# A nanobody against an archaeal metallophosphoesterase

The site on this archaeal metallophosphoesterase poses a mixed chemical problem. Helices and strands bring hydrophobic side chains, charged groups and exposed backbone close together, so a binder has to cover the nonpolar patches without leaving polar groups stranded. The binder here is a 126-residue nanobody, and each trial makes one substitution in the working design, the best version up to that point. All structures and binding outcomes described here are computed predictions, not measurements.

Target sequence: MTKIYDFEVLDRCLYWKKKKTLIIGDLHLGYESSLSERGYSVPRTQKEENYDILRKIIEKLKNKIERIIFLGDIKHYFGGIFRQEFEDFENLIKFIEKELGTKPPIVITKGNHDNMLQPILANYKNIRLVDYLLEEKRLFVHGDSESTKKCYEIIKSNRCKLVVLGHFHPAFVLKDKKGVKEEKFKCFLYGYSNEFRKEVIFVPSFFPLIEGSDVIKDLEIYEKGMKILAITTDGKNYLFDKI

Starting nanobody: QVQLVESGGGLVQAGGSLRLSCAVSGRTSSITSMGWFRQAPGKEREFVATIDWSDGTTLYADSVKGRFTISRDTAKNMVFLQMNSLKIEDTALYYCAVFALELSPDGSSGETKTYWGQGTQVTVSS

Predicted starting complex, target first:
């Protein structure tokens, strides 16, 4: 079982066994529709593939999930809520409840795409929308500049030992020996951050079409000594710790 | 610690207009946005419109766009819903909602809470 600190790695998610909590990165519900509106071709089976990934993760943990943390960016579209975003969210929640057989508490750390998310959430009593969550010195936060600003003093204090965040959509680009073929993998990036002066986990985006950006060349968030755990499309992982 | 009072509901003919009001009292400095939801008989409560409290950005359900207008008076802590070109399917109990940022009970984070009014009935007749 691959671990990052005290979290078990399950495909592109983290599982906090002590708290029976599944941790999921950015979703961006509605992203596929936005691509279609812009003329991109999106496979008709894309939603089915998205749910299959989640089902497999839930099946592996079977009755061991008592809470879910979403690290923000539930919806994709900034300015408004489309009817489709309401339906997509309702379908996601119904799916989770069906697969678990329960209505677990859900905590959402508010992301920069989650403006006006309250109308979607208003009818759900088991869902909390928070700026951040601090538990056992682990700080869960979306990770954009505004969200980390709200908890900056906590991050710097001895109340926090580890920051777990999304937002960046970390990926790792590998080239073959000739430098001709490139392949991009979603990844976790983790290790000591000089910016936060704490250990940090950057959690990848969840759904396949949000591929992410290279942590070294594009995002420039890699720092010497950090580890990259690349996640393949079939959910296997490969550690890169000598960059 | 937020209380809401809706008013302005009633009976109106199809094609007519009605204006709903919601007054908010109590701890108003924490309000992030306000909105309107509605519940028709035998249906789930559905979103109608919201307005951001600081910058006035609005959002509407597709079923009401172009017919309904949400507005606010931040000085009086009121939100309004102007409903024009009313249809029979707009018949519902209309709820005012306030979204407020509050410190969680354990003091660990800001948390968004929803407060509901009691509802005001809108009935559209043919």
């Amino acid at each position: 079982m691959t671990k990052i600190y005290d979290f078990e790695v399950l495909d592109r998610c983290l599982y906090w066994k002590k708290k029976k909590t599944l941790i999921i990165g950015d979703l961006h519900l509605g992203y596929e529709s936005s691509l279609s509106e812009r003329g991109y071709s999106v496979p008709r089976t894309q939603k089915e593939e998205n749910y299959d990934i989640l089902r497999k993760i839930i099946e592996k943990l079977k009755n061991k999930i008592e809470r879910i943390i979403f690290l923000g960016d539930i919806k994709h579209y900034f300015g408004g809520i489309f009817r489709q975003e309401f339906e997509d969210f309702e379908n996601l929640i119904k799916f989770i409840e069906k697969e678990l057989g329960t209505k677990p508490p859900i905590v959402i750390t508010k992301g920069n795409h989650d403006n006006m998310l309250q109308p979607i959430l208003a009818n759900y009593k088991n869902i909390r929308l928070v700026d951040y969550l601090l538990e056992e010195k682990r700080l869960f936060v979306h990770g954009d500049s505004e969200s980390t600003k709200k908890c900056y003093e906590i991050i710097k204090s001895n109340r926090c030992k580890l920051v777990v965040l999304g937002h960046f959509h970390p990926a790792f680009v590998l080239k073959d020996k000739k430098g001709v073929k490139e392949e991009k993998f979603k990844c976790f990036l983790y290790g000591y951050s000089n910016e936060f002066r704490k250990e940090v986990i950057f959690v990848p985006s969840f759904f396949p079409l949000i591929e992410g950006s290279d942590v070294i060349k594009d995002l420039e968030i890699y720092e010497k000594g950090m580890k990259i755990l690349a996640i393949t499309t079939d959910g296997k992982n490969y550690l890169f710790d000598k960059i | 610690q937020v209380q809401l009072v809706e008013s302005g509901g009633g009976l109106v003919q199809a094609g007519g207009s009605l204006r709903l009001s919601c007054a908010v009292s109590g701890r108003t400095s924490s309000i992030t946005s306000m909105g309107w939801f509605r519940q028709a008989p035998g249906k789930e409560r559905e979103f109608v419109a919201t307005i951001d409290w600081s910058d006035g950005t609005t959002l509407y359900a597709d079923s009401v766009k172009g017919r309904f207008t949400i507005s606010r008076d931040t000085a009086k802590n009121m939100v309004f819903l102007q409903m024009n070109s009313l249809k029979i399917e707009d018949t519902a109990l209309y709820y005012c909602a306030v979204f407020a940022l509050e410190l969680s009970p354990d003091g660990s984070s800001g948390e968004t809470k929803t407060y509901w009014g009691q509802g005001t009935q809108v009935t559209v007749s043919s």

Residues are numbered sequentially along each chain, without an antibody numbering scheme. At the start, the nanobody's framework and CDR2 lie against the target around P119, A122 and N123 and near I81, while CDR3 runs along the target strand from R128 to Y132.

## Trial 1: L101R

L101, in the binder's CDR3, only grazes target D131. With arginine in its place, predicted affinity increases, and L101R enters the working design.

R101 forms a salt bridge with D131. A long, positively charged side chain can pair with a carboxylate that leucine has little to offer, which probably explains the gain. The arginine also comes near the like charge of target K150, apparently at a tolerable cost.

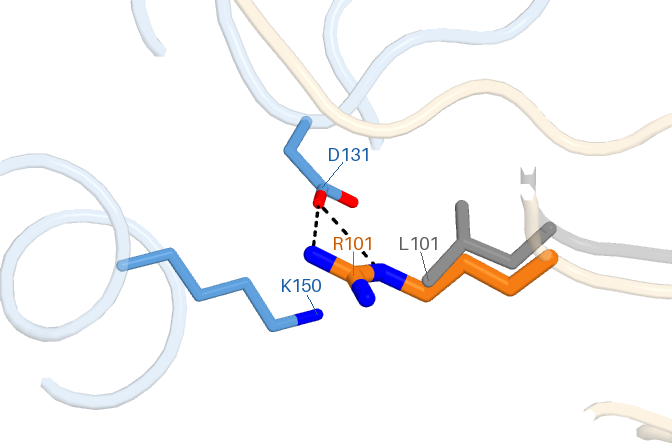
L101R beside target D131 and K150, with the old side chain in gray, the new one in orange and target residues in blue. Dashes in these pictures mark polar contacts in a single prediction; the text counts only contacts that most of the models share.

## Trial 2: S108T

The backbone of CDR3 residue S108 hydrogen-bonds to target Y132. Threonine leaves predicted affinity essentially unchanged, so serine stays.

T108 keeps that bond, adds a side-chain hydrogen bond to Y132 and packs against target I154. These extra contacts bring no clear benefit, a reminder that a busier interface need not be a better one.

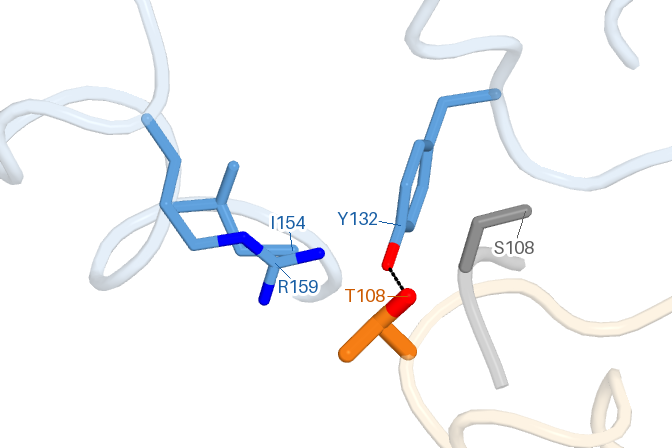
S108T with target Y132, I154 and R159.

## Trial 3: T114V

T114, late in CDR3, makes only marginal contact with target A122. The calculation is indifferent to valine here, and the substitution is not kept.

V114 has no consistent contact with the target. Trading a hydroxyl for a methyl group likely matters little at a position so peripheral to the interface.

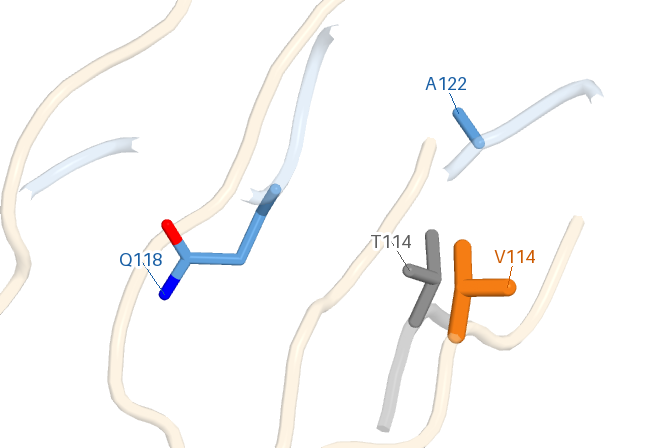
T114V near target Q118 and A122.

## Trial 4: L59V

In the working design, CDR2 residue L59 just brushes target F82, F86 and M116. The valine variant is expected to bind about as well, and leucine is retained.

V59 rests against target I81. The shorter side chain seems to exchange one modest hydrophobic contact for another.

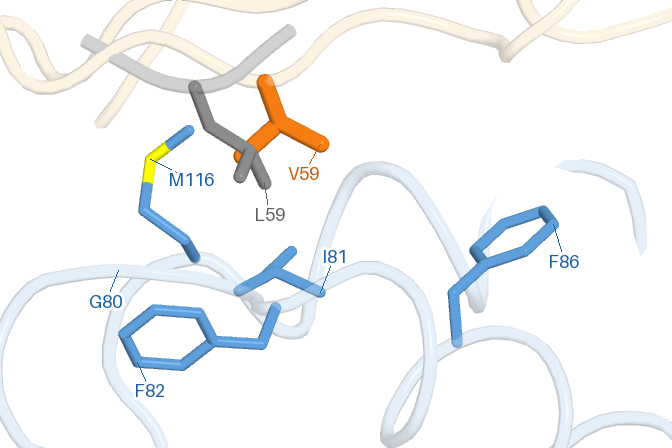
L59V among target G80, I81, F82, F86 and M116.

## Trial 5: S109Q

S109 in CDR3 lies against target Y132. Replacing it with glutamine is computed to be neutral, leaving the working design as it is.

Q109 hydrogen-bonds to target R128 and leans on V130. The longer polar side chain finds different partners along the same strand, and these may simply compensate for leaving Y132.

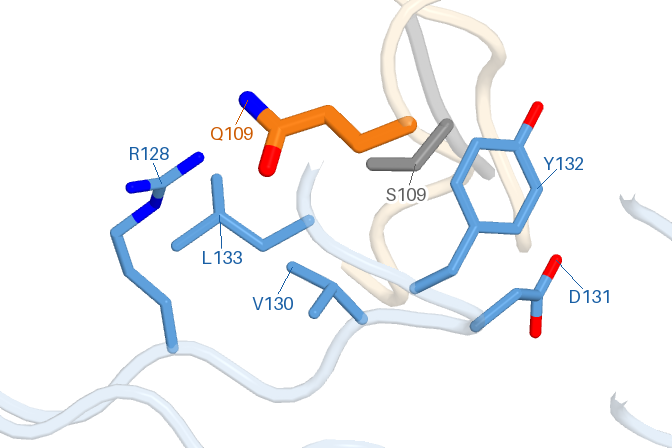
S109Q with target R128, V130, D131, Y132 and L133.

## Trial 6: E111G

CDR3 residue E111 packs against target R128 and V130 and forms a salt bridge with R128. The glycine variant is expected to be a weaker binder and is dropped.

G111 has only faint contact with target L129, V130 and D131. Nearby, binder S109 loses its packing on target Y132, and binder T112 its packing on L129. New hydrogen bonds appear from the binder's D106 backbone to target R159, between the backbones of binder S108 and target L134, and from binder S109 to R128. They do not make up the difference, probably because glutamate supplies both a complementary charge and a carbon chain to cover the strand.

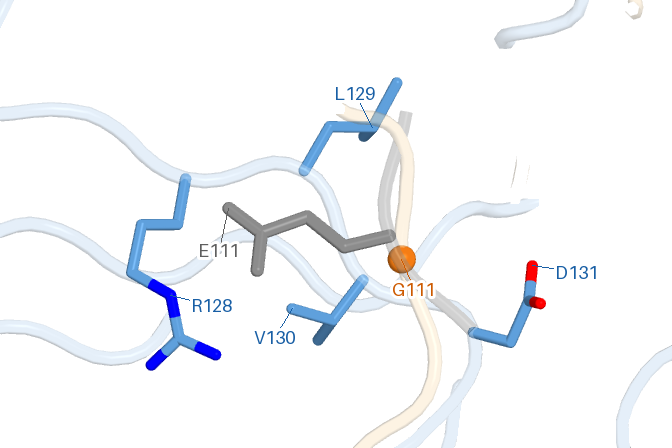
E111G opposite target R128, L129, V130 and D131.

## Trial 7: G110L

G110 in CDR3 makes a backbone-to-backbone hydrogen bond with target D131. On changing it to leucine, predicted affinity increases greatly. G110L joins L101R in the working design.

L110 preserves the backbone bond and adds packing against D131 and Y132. The surrounding loop also adjusts: R101 now packs on target D131, the D106 backbone bonds to target R159, and S108 pairs its backbone with target L134. The binder gives up the contacts of F47 with target F86 and of S109 with Y132, along with a salt bridge from its D62 to target R83.

Leucine plausibly covers surface that glycine leaves bare while making the loop less flexible. The new bonds at D106 and S108 are unlikely to be the whole explanation, since they also appear with E111G.

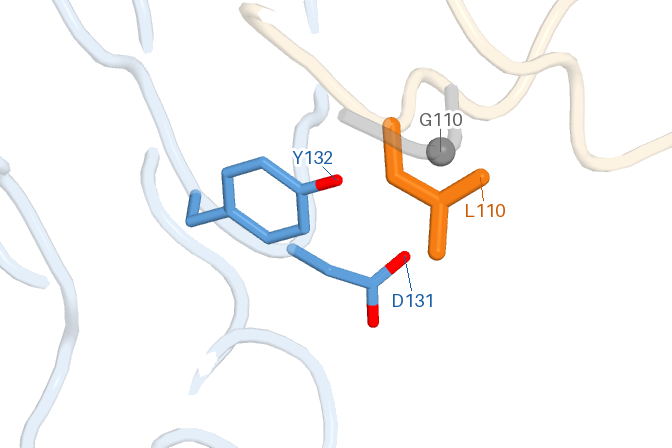
G110L against target D131 and Y132.

## Trial 8: L59P

CDR2 residue L59 now packs against target F82 and M116. Proline is neither favored nor disfavored by the calculation, and it is not adopted.

P59 contacts target I81 and M116, and binder F47 regains its contact with target F86. Together with L59V, this suggests that the patch accepts nonpolar side chains of quite different shapes.

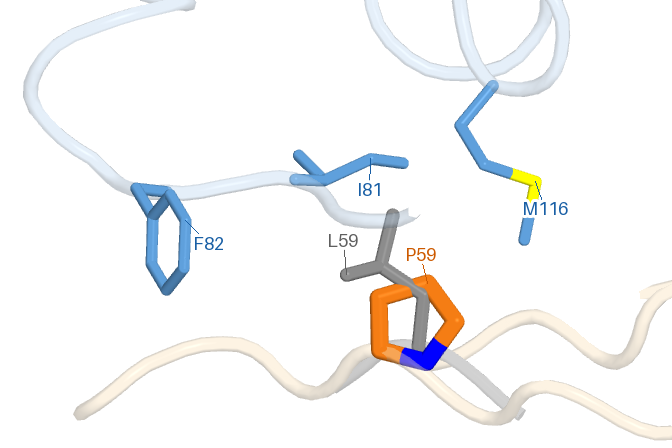
L59P with target I81, F82 and M116.

## Trial 9: S108G

In CDR3, S108 now both pairs its backbone with target L134 and packs against that residue. Glycine is computed to be strongly unfavorable, so the working design keeps serine.

G108 is left with a glancing contact to target Y132. The loop also loses the D106 bond to target R159, the packing of R101 on D131 and that of S109 on L133. Binder S109 instead hydrogen-bonds to the backbone of target D131 and Y132, and F47 touches F86 again. Although glycine could make the same backbone bond as serine, its flexibility and lack of a side chain probably let this stretch slip away from L134.

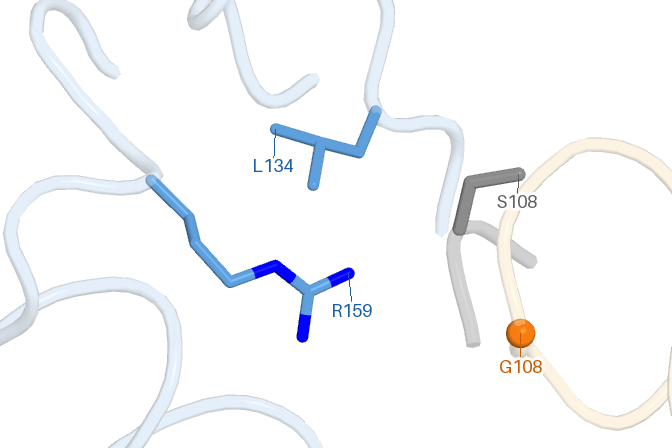
S108G with target L134 and R159.

## Trial 10: F99Y

F99, near the start of CDR3, sits against target Q118 and A122. Predicted affinity holds steady with tyrosine, and phenylalanine remains.

Y99 still packs on Q118 but no longer on A122. The aromatic ring presumably does the useful work in both variants, with the added hydroxyl finding no partner on the target.

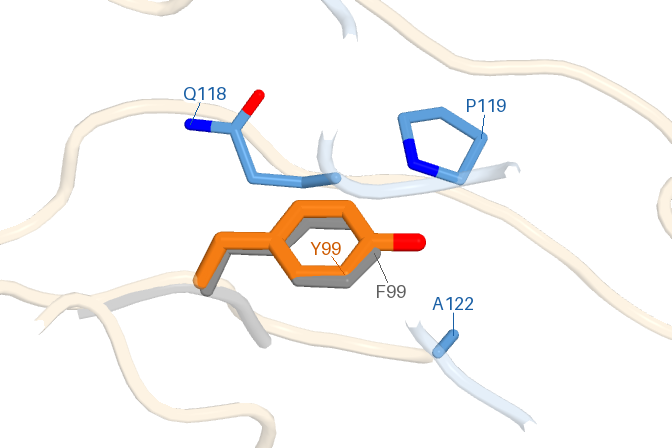
F99Y beside target Q118, P119 and A122.

## Trial 11: D106Y

CDR3 residue D106 hydrogen-bonds through its backbone to target R159. The tyrosine variant is expected to be a much weaker binder and is set aside.

Y106 packs against target R128 instead. Binder S108 loses both its backbone pairing and its packing with target L134, and R101 no longer packs on D131. As with S108G, S109 bonds to the backbone of target D131 and Y132, and F47 returns to F86. The bulky ring appears to redirect the loop, and losing a negative charge near R159 may contribute. Even a residue that contacts the target through its backbone can depend on its side chain for placement.

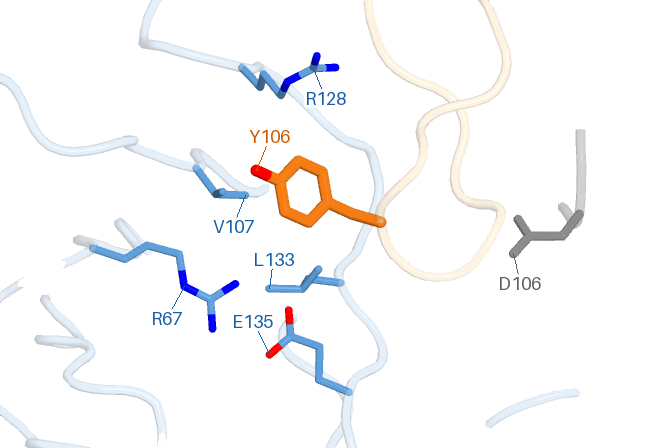
D106Y, with the old binder laid onto the new pose and target R67, V107, R128, L133 and E135 drawn.

## Trial 12: S108T

Threonine is tried again at CDR3 position 108, where serine now packs on target L134 and pairs with its backbone, in place of the Y132 bond of trial 2. The substitution is computed to make no appreciable difference and is not carried forward.

T108 reproduces both contacts with L134. Given the result with glycine, this position seems to need a side chain, and either small hydroxyl-bearing residue will serve.

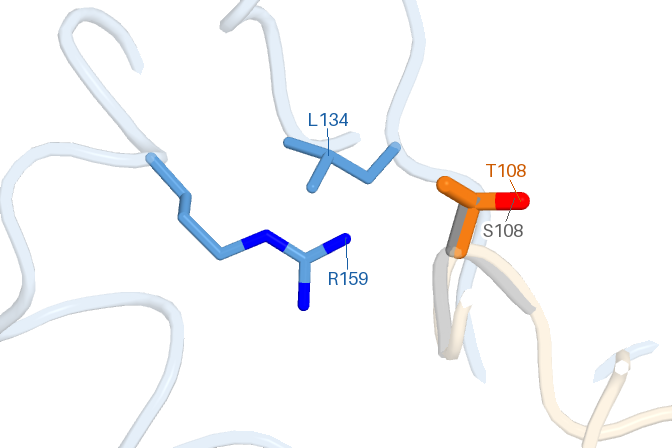
S108T with target L134 and R159.

## Trial 13: L110P

L110 in CDR3 packs against target D131 and Y132 and shares a backbone hydrogen bond with D131. Proline is heavily disfavored by the calculation, so leucine stays.

P110 retains all of these contacts, so they do not explain the drop. Elsewhere, the binder loses the D106 bond to target R159 and the packing of S108 on L134. Its R101 moves away from target K110, and its F47 regains F86. Proline's ring may force a backbone geometry that suits the neighboring residues poorly. If so, rigidity alone is not what makes leucine useful here.

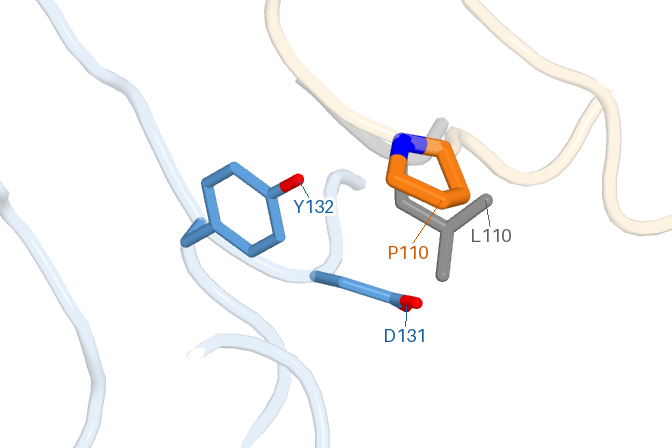
L110P against target D131 and Y132.

## Trial 14: G107D

G107 in CDR3 lightly touches target Y132, I154 and R159. With aspartate, predicted affinity is about level, and the working design is unchanged.

The D107 backbone hydrogen-bonds to Y132, and binder D62 recovers its salt bridge with target R83. The new carboxylate forms no salt bridge with R159, which may be why it adds little.

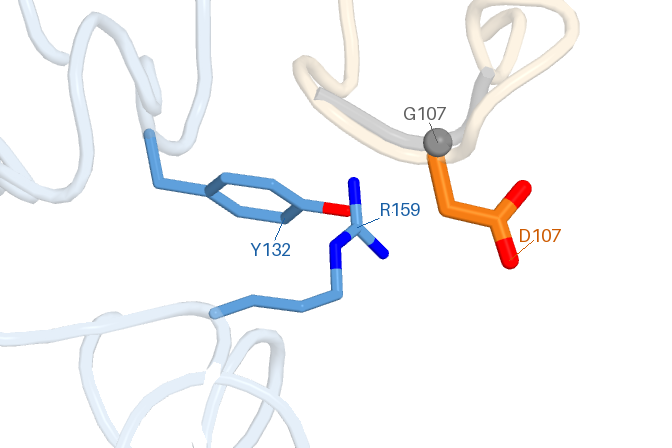
G107D near target Y132 and R159.

## The final design

The best design overall carries L101R and G110L. It is expected to bind far more strongly than the starting nanobody, and its interface is predicted with confidence.

Final nanobody: QVQLVESGGGLVQAGGSLRLSCAVSGRTSSITSMGWFRQAPGKEREFVATIDWSDGTTLYADSVKGRFTISRDTAKNMVFLQMNSLKIEDTALYYCAVFARELSPDGSSLETKTYWGQGTQVTVSS

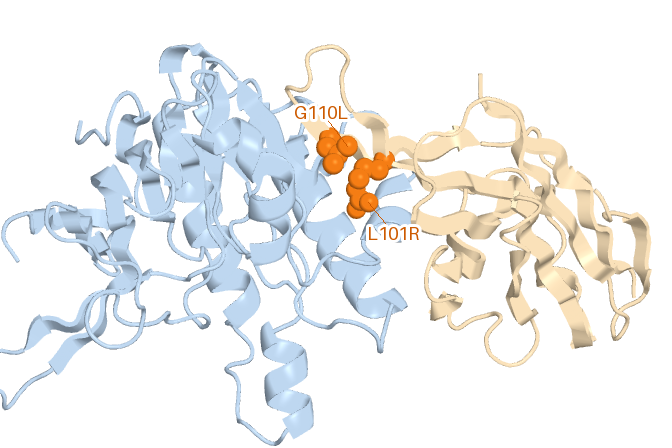
The final complex, with the target in pale blue, the binder in pale orange and the side chains changed from the start as orange spheres.

## What this target wants from a binder

The predictions favor a CDR3 that lies along the target strand from R128 to L134. The binder's S108, L110 and T112 pair their backbones with target L134, D131 and L129, respectively. Around that pairing, the calculation prefers arginine at 101 to meet target D131, leucine at 110 to cover D131 and Y132, and glutamate at 111 to meet R128. Serine or threonine suits position 108, and aspartate at 106 appears to help hold the loop near target R159.

On the target's helices, binder F37, F47, T50, F99 and W116 supply packing around Q118, P119 and A122, while R45 hydrogen-bonds to N123. Of these, only position 99 is varied, and it accepts either phenylalanine or tyrosine. The substitutions tried at 59, 107, 109 and 114 are tolerated without predicted gain.

The predictions argue against glycine at 108, 110 or 111, proline at 110 and tyrosine at 106. The largest computed losses all disturb the loop's hold on target L134 and R159, so new contacts elsewhere are best sought with that arrangement intact.